Designing an antibody against a cupin domain protein

The target is a cupin domain-containing protein from Pseudomonadota: MSTSKPKIACSHLADSQWERKGLRGFLEYRDLGVVEATEGRFGANVGRAFQAFKPGADAPMHYHTVGFHLTYVLKGWSRSYYEGLGEVVLRAGDCLTYEGEIPQAHLEYSEDFEVLQVTMPADFPTVPIDRK

The starting antibody Fv, with its heavy chain (HC) and light chain (LC) each numbered sequentially: VH: DVQLQESGPSLVKPSQTLSLTCSVTGDSIEFRNWSWIRKFPGNRLEYMGYVFTPKYKYYNPSLKSRISITRDTSKNQYYLDLNSVTTEDTATYYCANINLSYWGQGTLVTVSA VL: DIVLTQSPATLSVTPGNSVSLSCRASQSIGRKLHWYQQKSHESPRLLIKYADTLVSGIPSRFSGSGSGTDFTLSINSVETEDFGMYFCQQSLLVPYTFGGGTKLEIK

All structures here are computer models, and every effect on binding is predicted from them rather than measured.

Round 1. LC L93V/Y96P is a much poorer predicted binder than the starting design. In the start, LC L93 rests against target T126 and P128, while LC Y96 grazes target P125. Valine shortens the first side chain and proline constrains the backbone, so either could disturb this CDR-L3 contact. The variant cannot be placed reliably on the target, and the start remains the parent sequence.

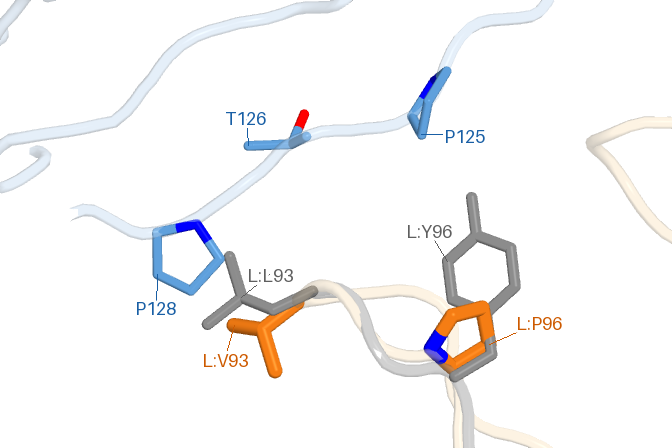
LC L93V/Y96P overlaid on the parent's pose near target P125, T126 and P128, with old side chains gray, new ones orange and target residues blue. In every panel, a dashed line is a polar contact in that particular model; some don't hold up in repeat predictions, and the text doesn't count them.

Round 2. HC Y50F/Y56L also makes a far poorer predicted binder and is discarded. HC Y50 hydrogen bonds to target T65 and lies against both it and P125, while HC Y56 meets target G100 and E101. Phenylalanine lacks the hydroxyl for that bond, a plausible cost, but the model gives no dependable complex to check.

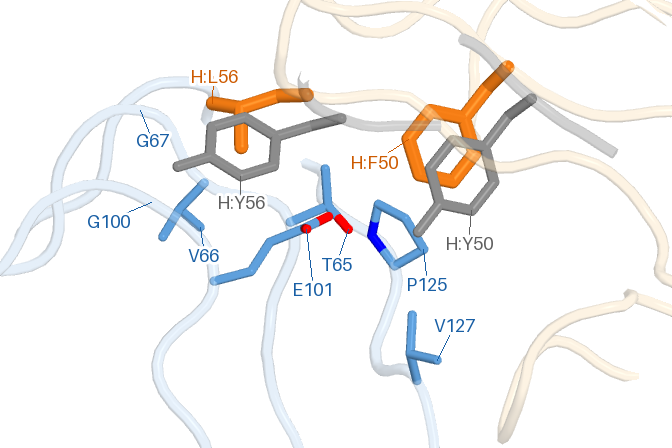
HC Y50F/Y56L with target residues including T65, G100, E101 and P125.

Round 3. With HC F31T/F52N and LC L93Y/Y96Q, the design is a much poorer predicted binder, and the parent sequence stays. HC F31 touches target M120, and HC F52 covers target T65, V66, G67 and P121. Small polar replacements probably give up useful nonpolar contact, though with two CDR-L3 mutations alongside and no trustworthy pose, the cause is open.

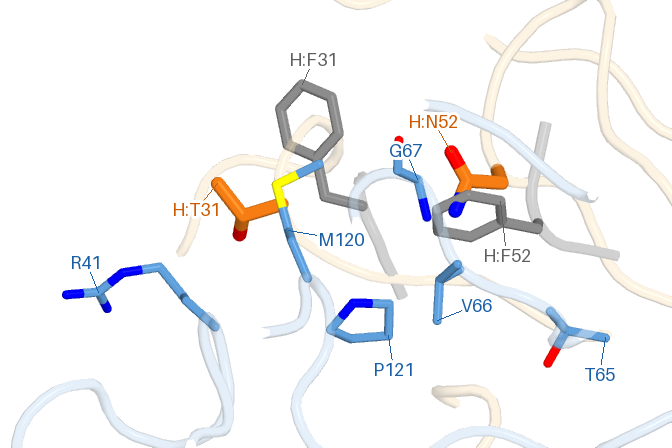
HC F31T/F52N beside target T65, V66, G67, M120 and P121.

Round 4. HC R32K/Y56R is a better predicted binder and becomes the parent sequence. HC R32 hydrogen bonds to the backbone of target E39 and G40, but brings its positive charge close to target R41. Lysine keeps the E39 bond and touches G40 without that close approach, which may ease repulsion. HC R56 lies against target E101, a reasonable neighbor for a positive side chain, and LC L92 picks up contact with target L23. Neither mutation can be credited alone.

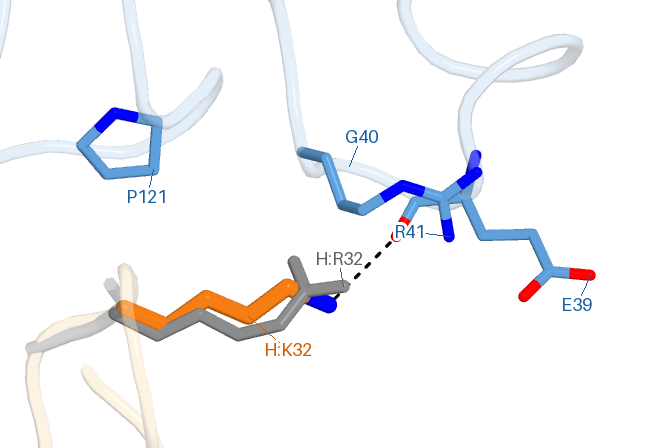
HC R32K near target E39, G40 and R41.

Round 5. HC F31V/Y58E gives a poorer predicted binder, so it is dropped. Position 31 trades contact with target M120 for R41. HC E58 still touches target V127, as the tyrosine did, and adds a hydrogen bond to target Y63, but LC T53 loses its bond to target K21. A carboxylate may be a worse partner for valine than an aromatic ring, even with a new bond to offer.

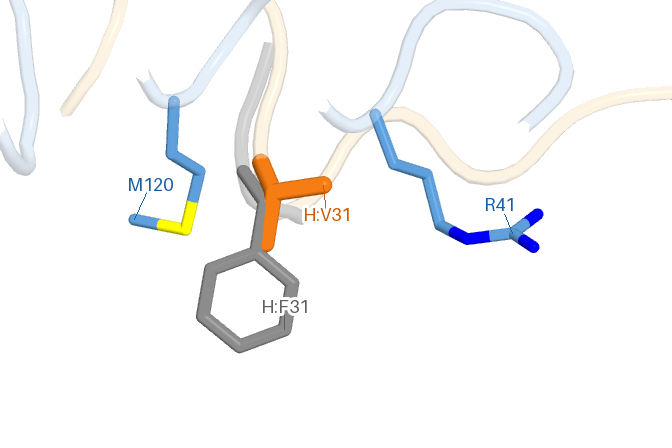
HC F31V with target R41 and M120.

Round 6. LC K32R/L93Y yields a better predicted binder, and both mutations carry forward. LC K32 has no consistent contact, whereas arginine just reaches target G22 and L23. LC Y93 meets the same target residues as leucine, T126 and P128. Its flat ring may fit the proline better, although the contacts change too little to explain the gain clearly.

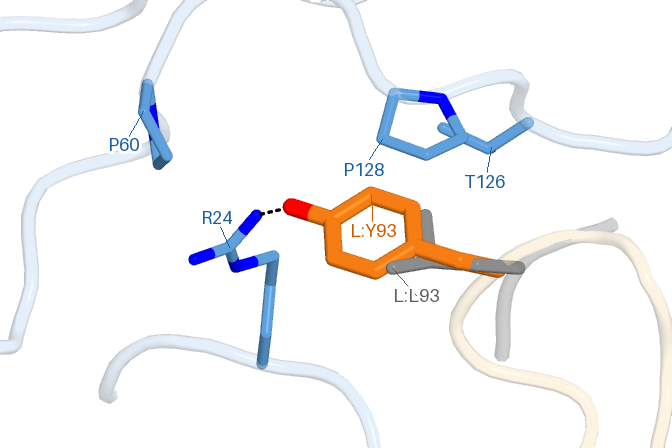
LC L93Y with target R24, P60, T126 and P128.

Round 7. Combining HC N33E with LC Y93F produces a far poorer predicted binder, which is set aside. HC N33 hydrogen bonds to the backbone of target T65 and sits against P125. Glutamate could bury a charge there, not far from target D123, while LC F93 removes a hydroxyl beside target T126 and P128. No credible pose emerges to separate the two effects.

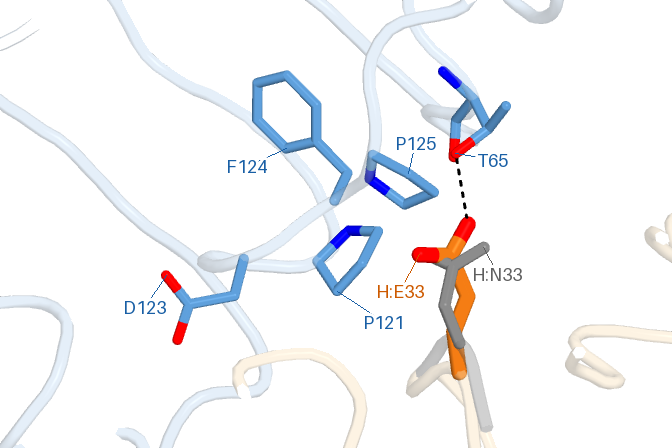
HC N33E among target T65, P121, D123, F124 and P125.

Round 8. HC Y58F with LC R32S/V94F/Y96L is a much poorer predicted binder and is not kept. In the parent sequence, LC V94 makes a backbone-to-backbone hydrogen bond with target T126 and joins HC Y58 against target V127. A bulky phenylalanine at 94 might push those backbones apart. LC R32 and Y96 also have light contacts to lose, and the variant's placement is too uncertain to tell what matters.

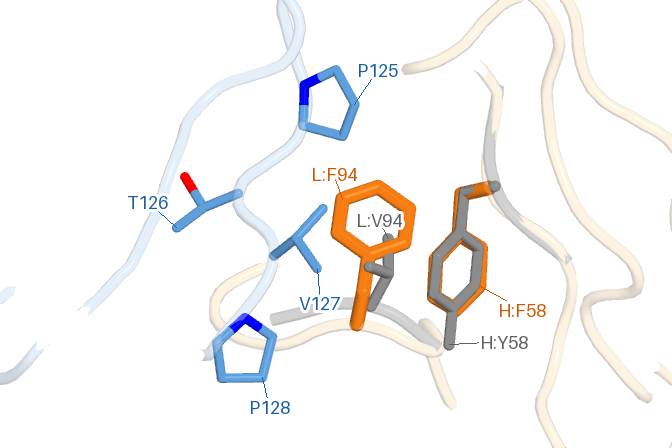
LC V94F and HC Y58F overlaid on the parent's pose, with target P125 through P128.

Round 9. LC R32W/Y96W makes a far poorer predicted binder too, leaving the parent sequence unchanged. LC R32 only skims target G22 and L23, and LC Y96 only skims target P125. Light contact need not mean spare room, and tryptophan may be too large at either site. The model finds no convincing way to dock the variant.

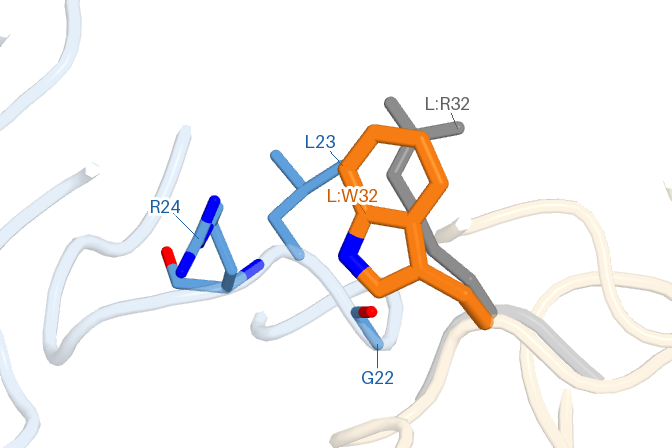
LC R32W overlaid on the parent's pose beside target G22, L23 and R24.

Round 10. HC F52M with LC I29Q is a poorer predicted binder and is passed over. Methionine keeps contact with target T65 and V66 but no longer reaches G67 or P121, suggesting that the phenyl ring covers this patch better. HC R56 also loses a hydrogen bond that it makes to the target V66 backbone in the parent sequence. LC position 29 has no persistent contact either way, though it could affect the loop's shape.

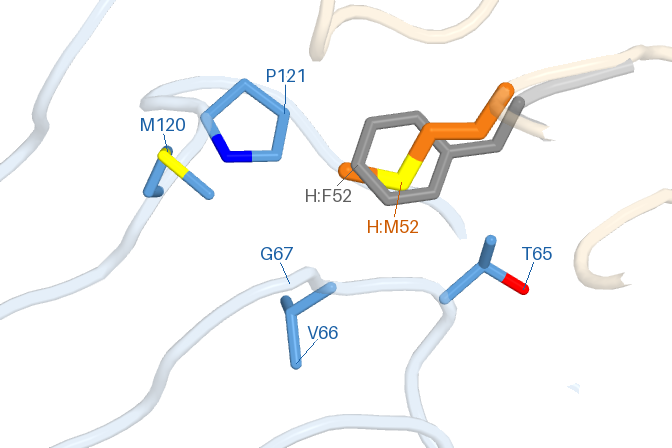
HC F52M against target T65, V66, G67 and P121.

Round 11. HC D27Y/N33Y/R56V plus LC R32Q gives a much poorer predicted binder, and none of it is retained. Valine cannot reproduce HC R56's side-chain bond to target V66 or its charge beside E101, and tyrosine at HC 33 may crowd target T65 and P125. HC D27, which brushes target E39, and LC R32 have less contact at stake. Without a reliable complex, these remain guesses.

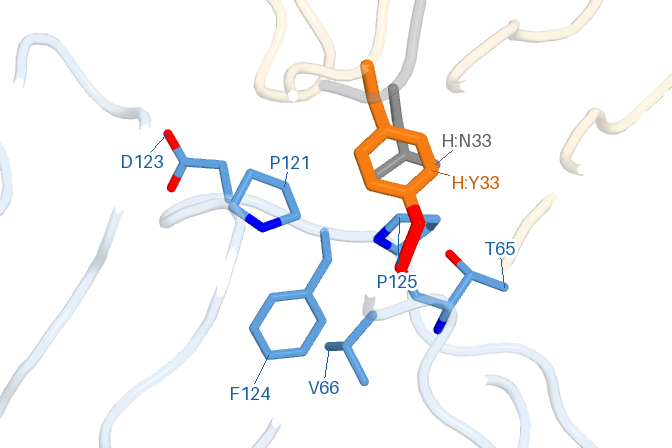
HC N33Y with target T65, V66, P121 and P125.

Round 12. The variant HC N33S/F52W, LC L92F/Y96Q is a far poorer predicted binder and is abandoned. It shrinks HC 33 and enlarges HC 52, both of which meet target T65, so the fit around that residue may suffer. LC L92 and Y96 only graze target T126 and P125, respectively. The new contacts cannot be modelled with confidence.

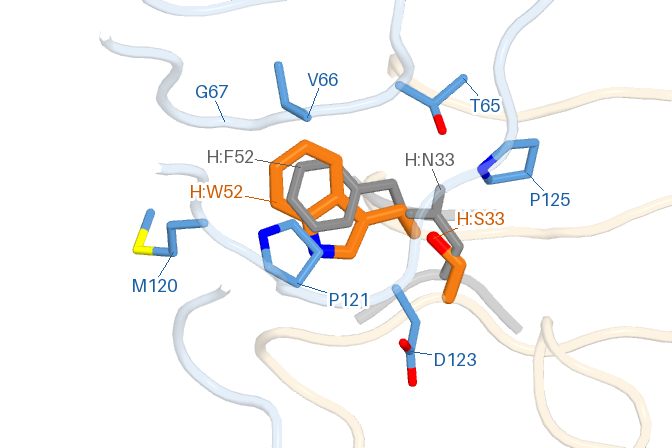
HC N33S/F52W around target T65, V66, G67, P121 and P125.

Round 13. HC Y58K with LC Y50T comes out as a poorer predicted binder, so the parent sequence holds. Lysine still touches target V127, but threonine loses the contact that LC Y50 makes with target K21. An aromatic face suits the long hydrocarbon stem of a lysine, and threonine is probably too short to substitute. As in round 5, a charged residue at HC 58 may also contribute.

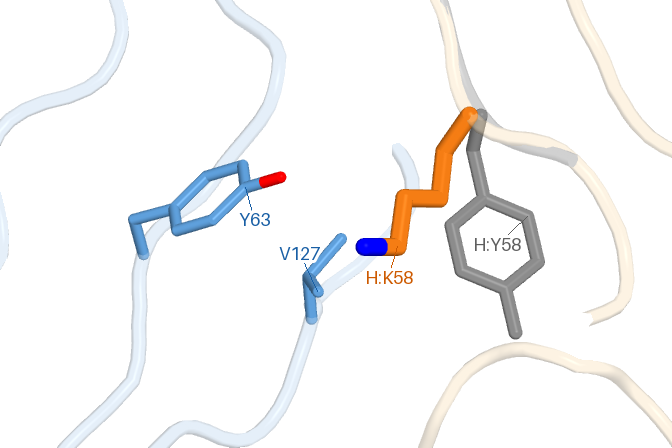
HC Y58K near target Y63 and V127.

Round 14. HC K32D with LC Y50F is a much poorer predicted binder and goes no further. Aspartate might look attractive near target R41, but it cannot donate lysine's hydrogen bond to the E39 backbone, and it brings negative charge toward that glutamate. LC F50 retains a ring that could meet target K21. This points tentatively to the HC mutation, though there is no settled pose to confirm it.

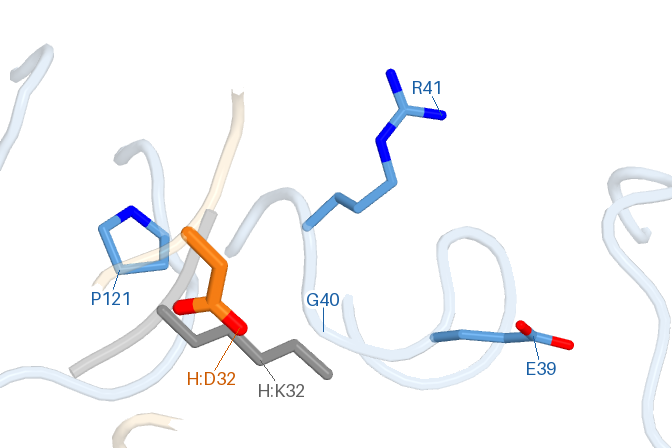
HC K32D beside target E39, G40 and R41.

Round 15. HC K32R/N99S with LC L92F/Y93L results in a poorer predicted binder and is left behind. Restoring HC R32 brings back the bond to the target G40 backbone, along with the like-charge approach to R41. HC N99 hydrogen bonds to target D123, which serine only brushes, and LC L93 keeps target P128 but loses T126. New contacts from LC F92 to target L23 and HC R56 to target G100 apparently do not compensate.

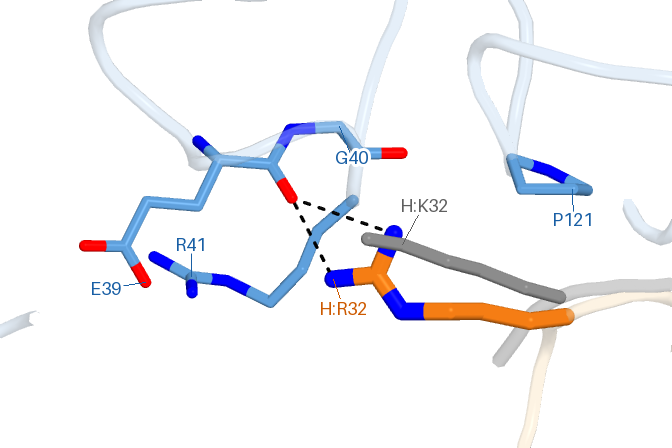
HC K32R with target E39, G40 and R41.

Round 16. HC K32L with LC Y50S is a far poorer predicted binder, and the parent sequence stands. Leucine has no side-chain donor for the target E39 backbone, and serine removes the ring that lies against target K21. Both losses are plausible causes, but the model cannot position this variant securely.

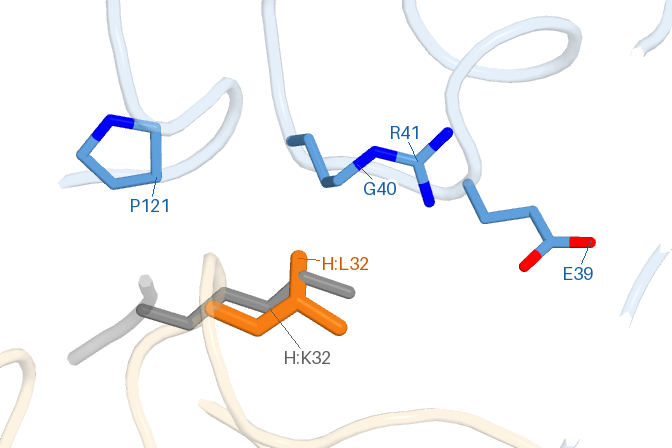
HC K32L next to target E39, G40 and R41.

Round 17. HC F31V/N33I with LC G30N/R31M is a better predicted binder and is adopted. HC I33 gives up asparagine's hydrogen bond and nestles against target T65, P121 and F124, a largely nonpolar patch. HC V31 meets target R41, where phenylalanine was only grazing M120 and P121. LC N30 bonds to the target L23 backbone, which glycine did not. LC M31 keeps contact with target R20 and adds K21, removing a positive charge beside that basic pair, and LC D52 gains a salt bridge to K21. The credit cannot be divided, and F31V was also part of the poorer variant in round 5.

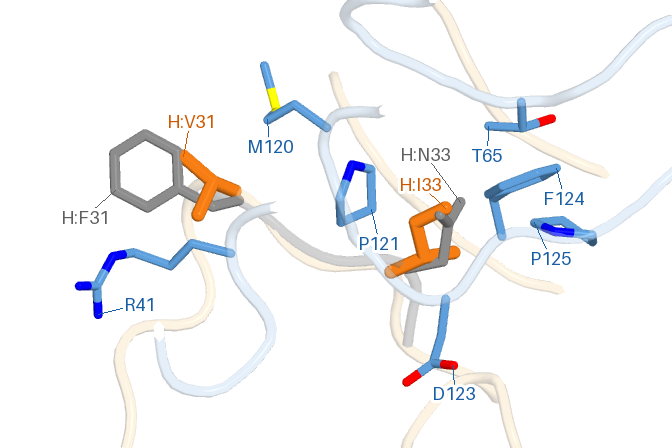
HC F31V/N33I with target R41, T65, P121 and F124.

The round 17 design is the best overall, a far better predicted binder than the start, with a confidently modelled interface. It carries HC F31V/R32K/N33I/Y56R and LC G30N/R31M/K32R/L93Y.

Its sequence is: VH: DVQLQESGPSLVKPSQTLSLTCSVTGDSIEVKIWSWIRKFPGNRLEYMGYVFTPKRKYYNPSLKSRISITRDTSKNQYYLDLNSVTTEDTATYYCANINLSYWGQGTLVTVSA VL: DIVLTQSPATLSVTPGNSVSLSCRASQSINMRLHWYQQKSHESPRLLIKYADTLVSGIPSRFSGSGSGTDFTLSINSVETEDFGMYFCQQSLYVPYTFGGGTKLEIK

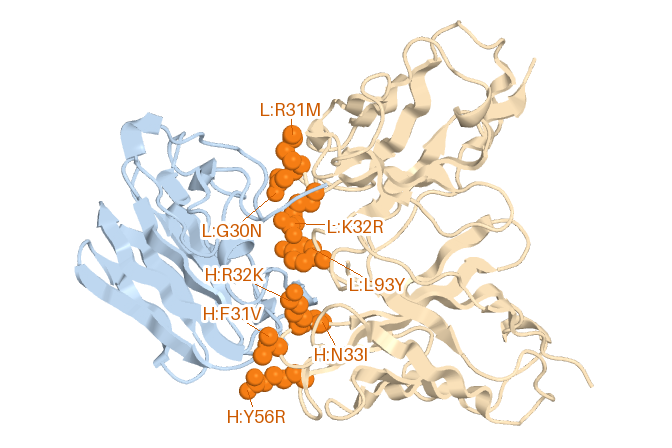
The whole final complex, with the target pale blue, the binder pale orange and side chains that differ from the start as orange spheres.

So what does this target want? Mutations always came in groups, so the preferences are inferences. Around target T65 through G67 and P121 through P125, the predictions favor close nonpolar packing from HC I33, F52 and I98, with hydrogen bonds from HC Y50 to T65 and HC N99 to D123. Along target T126 through P128, they favor tyrosines at HC 58 and LC 93 and a compact LC V94 that pairs with the target backbone.

The charged edges call for more specific partners. The models prefer lysine at HC 32, donating to the target E39 backbone, and arginine at HC 56 beside target E101. At the target's R20 to L23 loop, they favor neutral LC M31, aromatic LC Y50, acidic LC D52 and hydrogen bonds from LC N30 and T53, with LC R32 resting on L23.

The predictions argue against charge at HC 58, small residues at LC 50, replacing HC F52, and arginine, aspartate or leucine at HC 32. Glutamate, tyrosine and serine at HC 33 appear only in far poorer predicted binders. So does every replacement of LC Y96, which makes it worth keeping despite its slight contact with the target.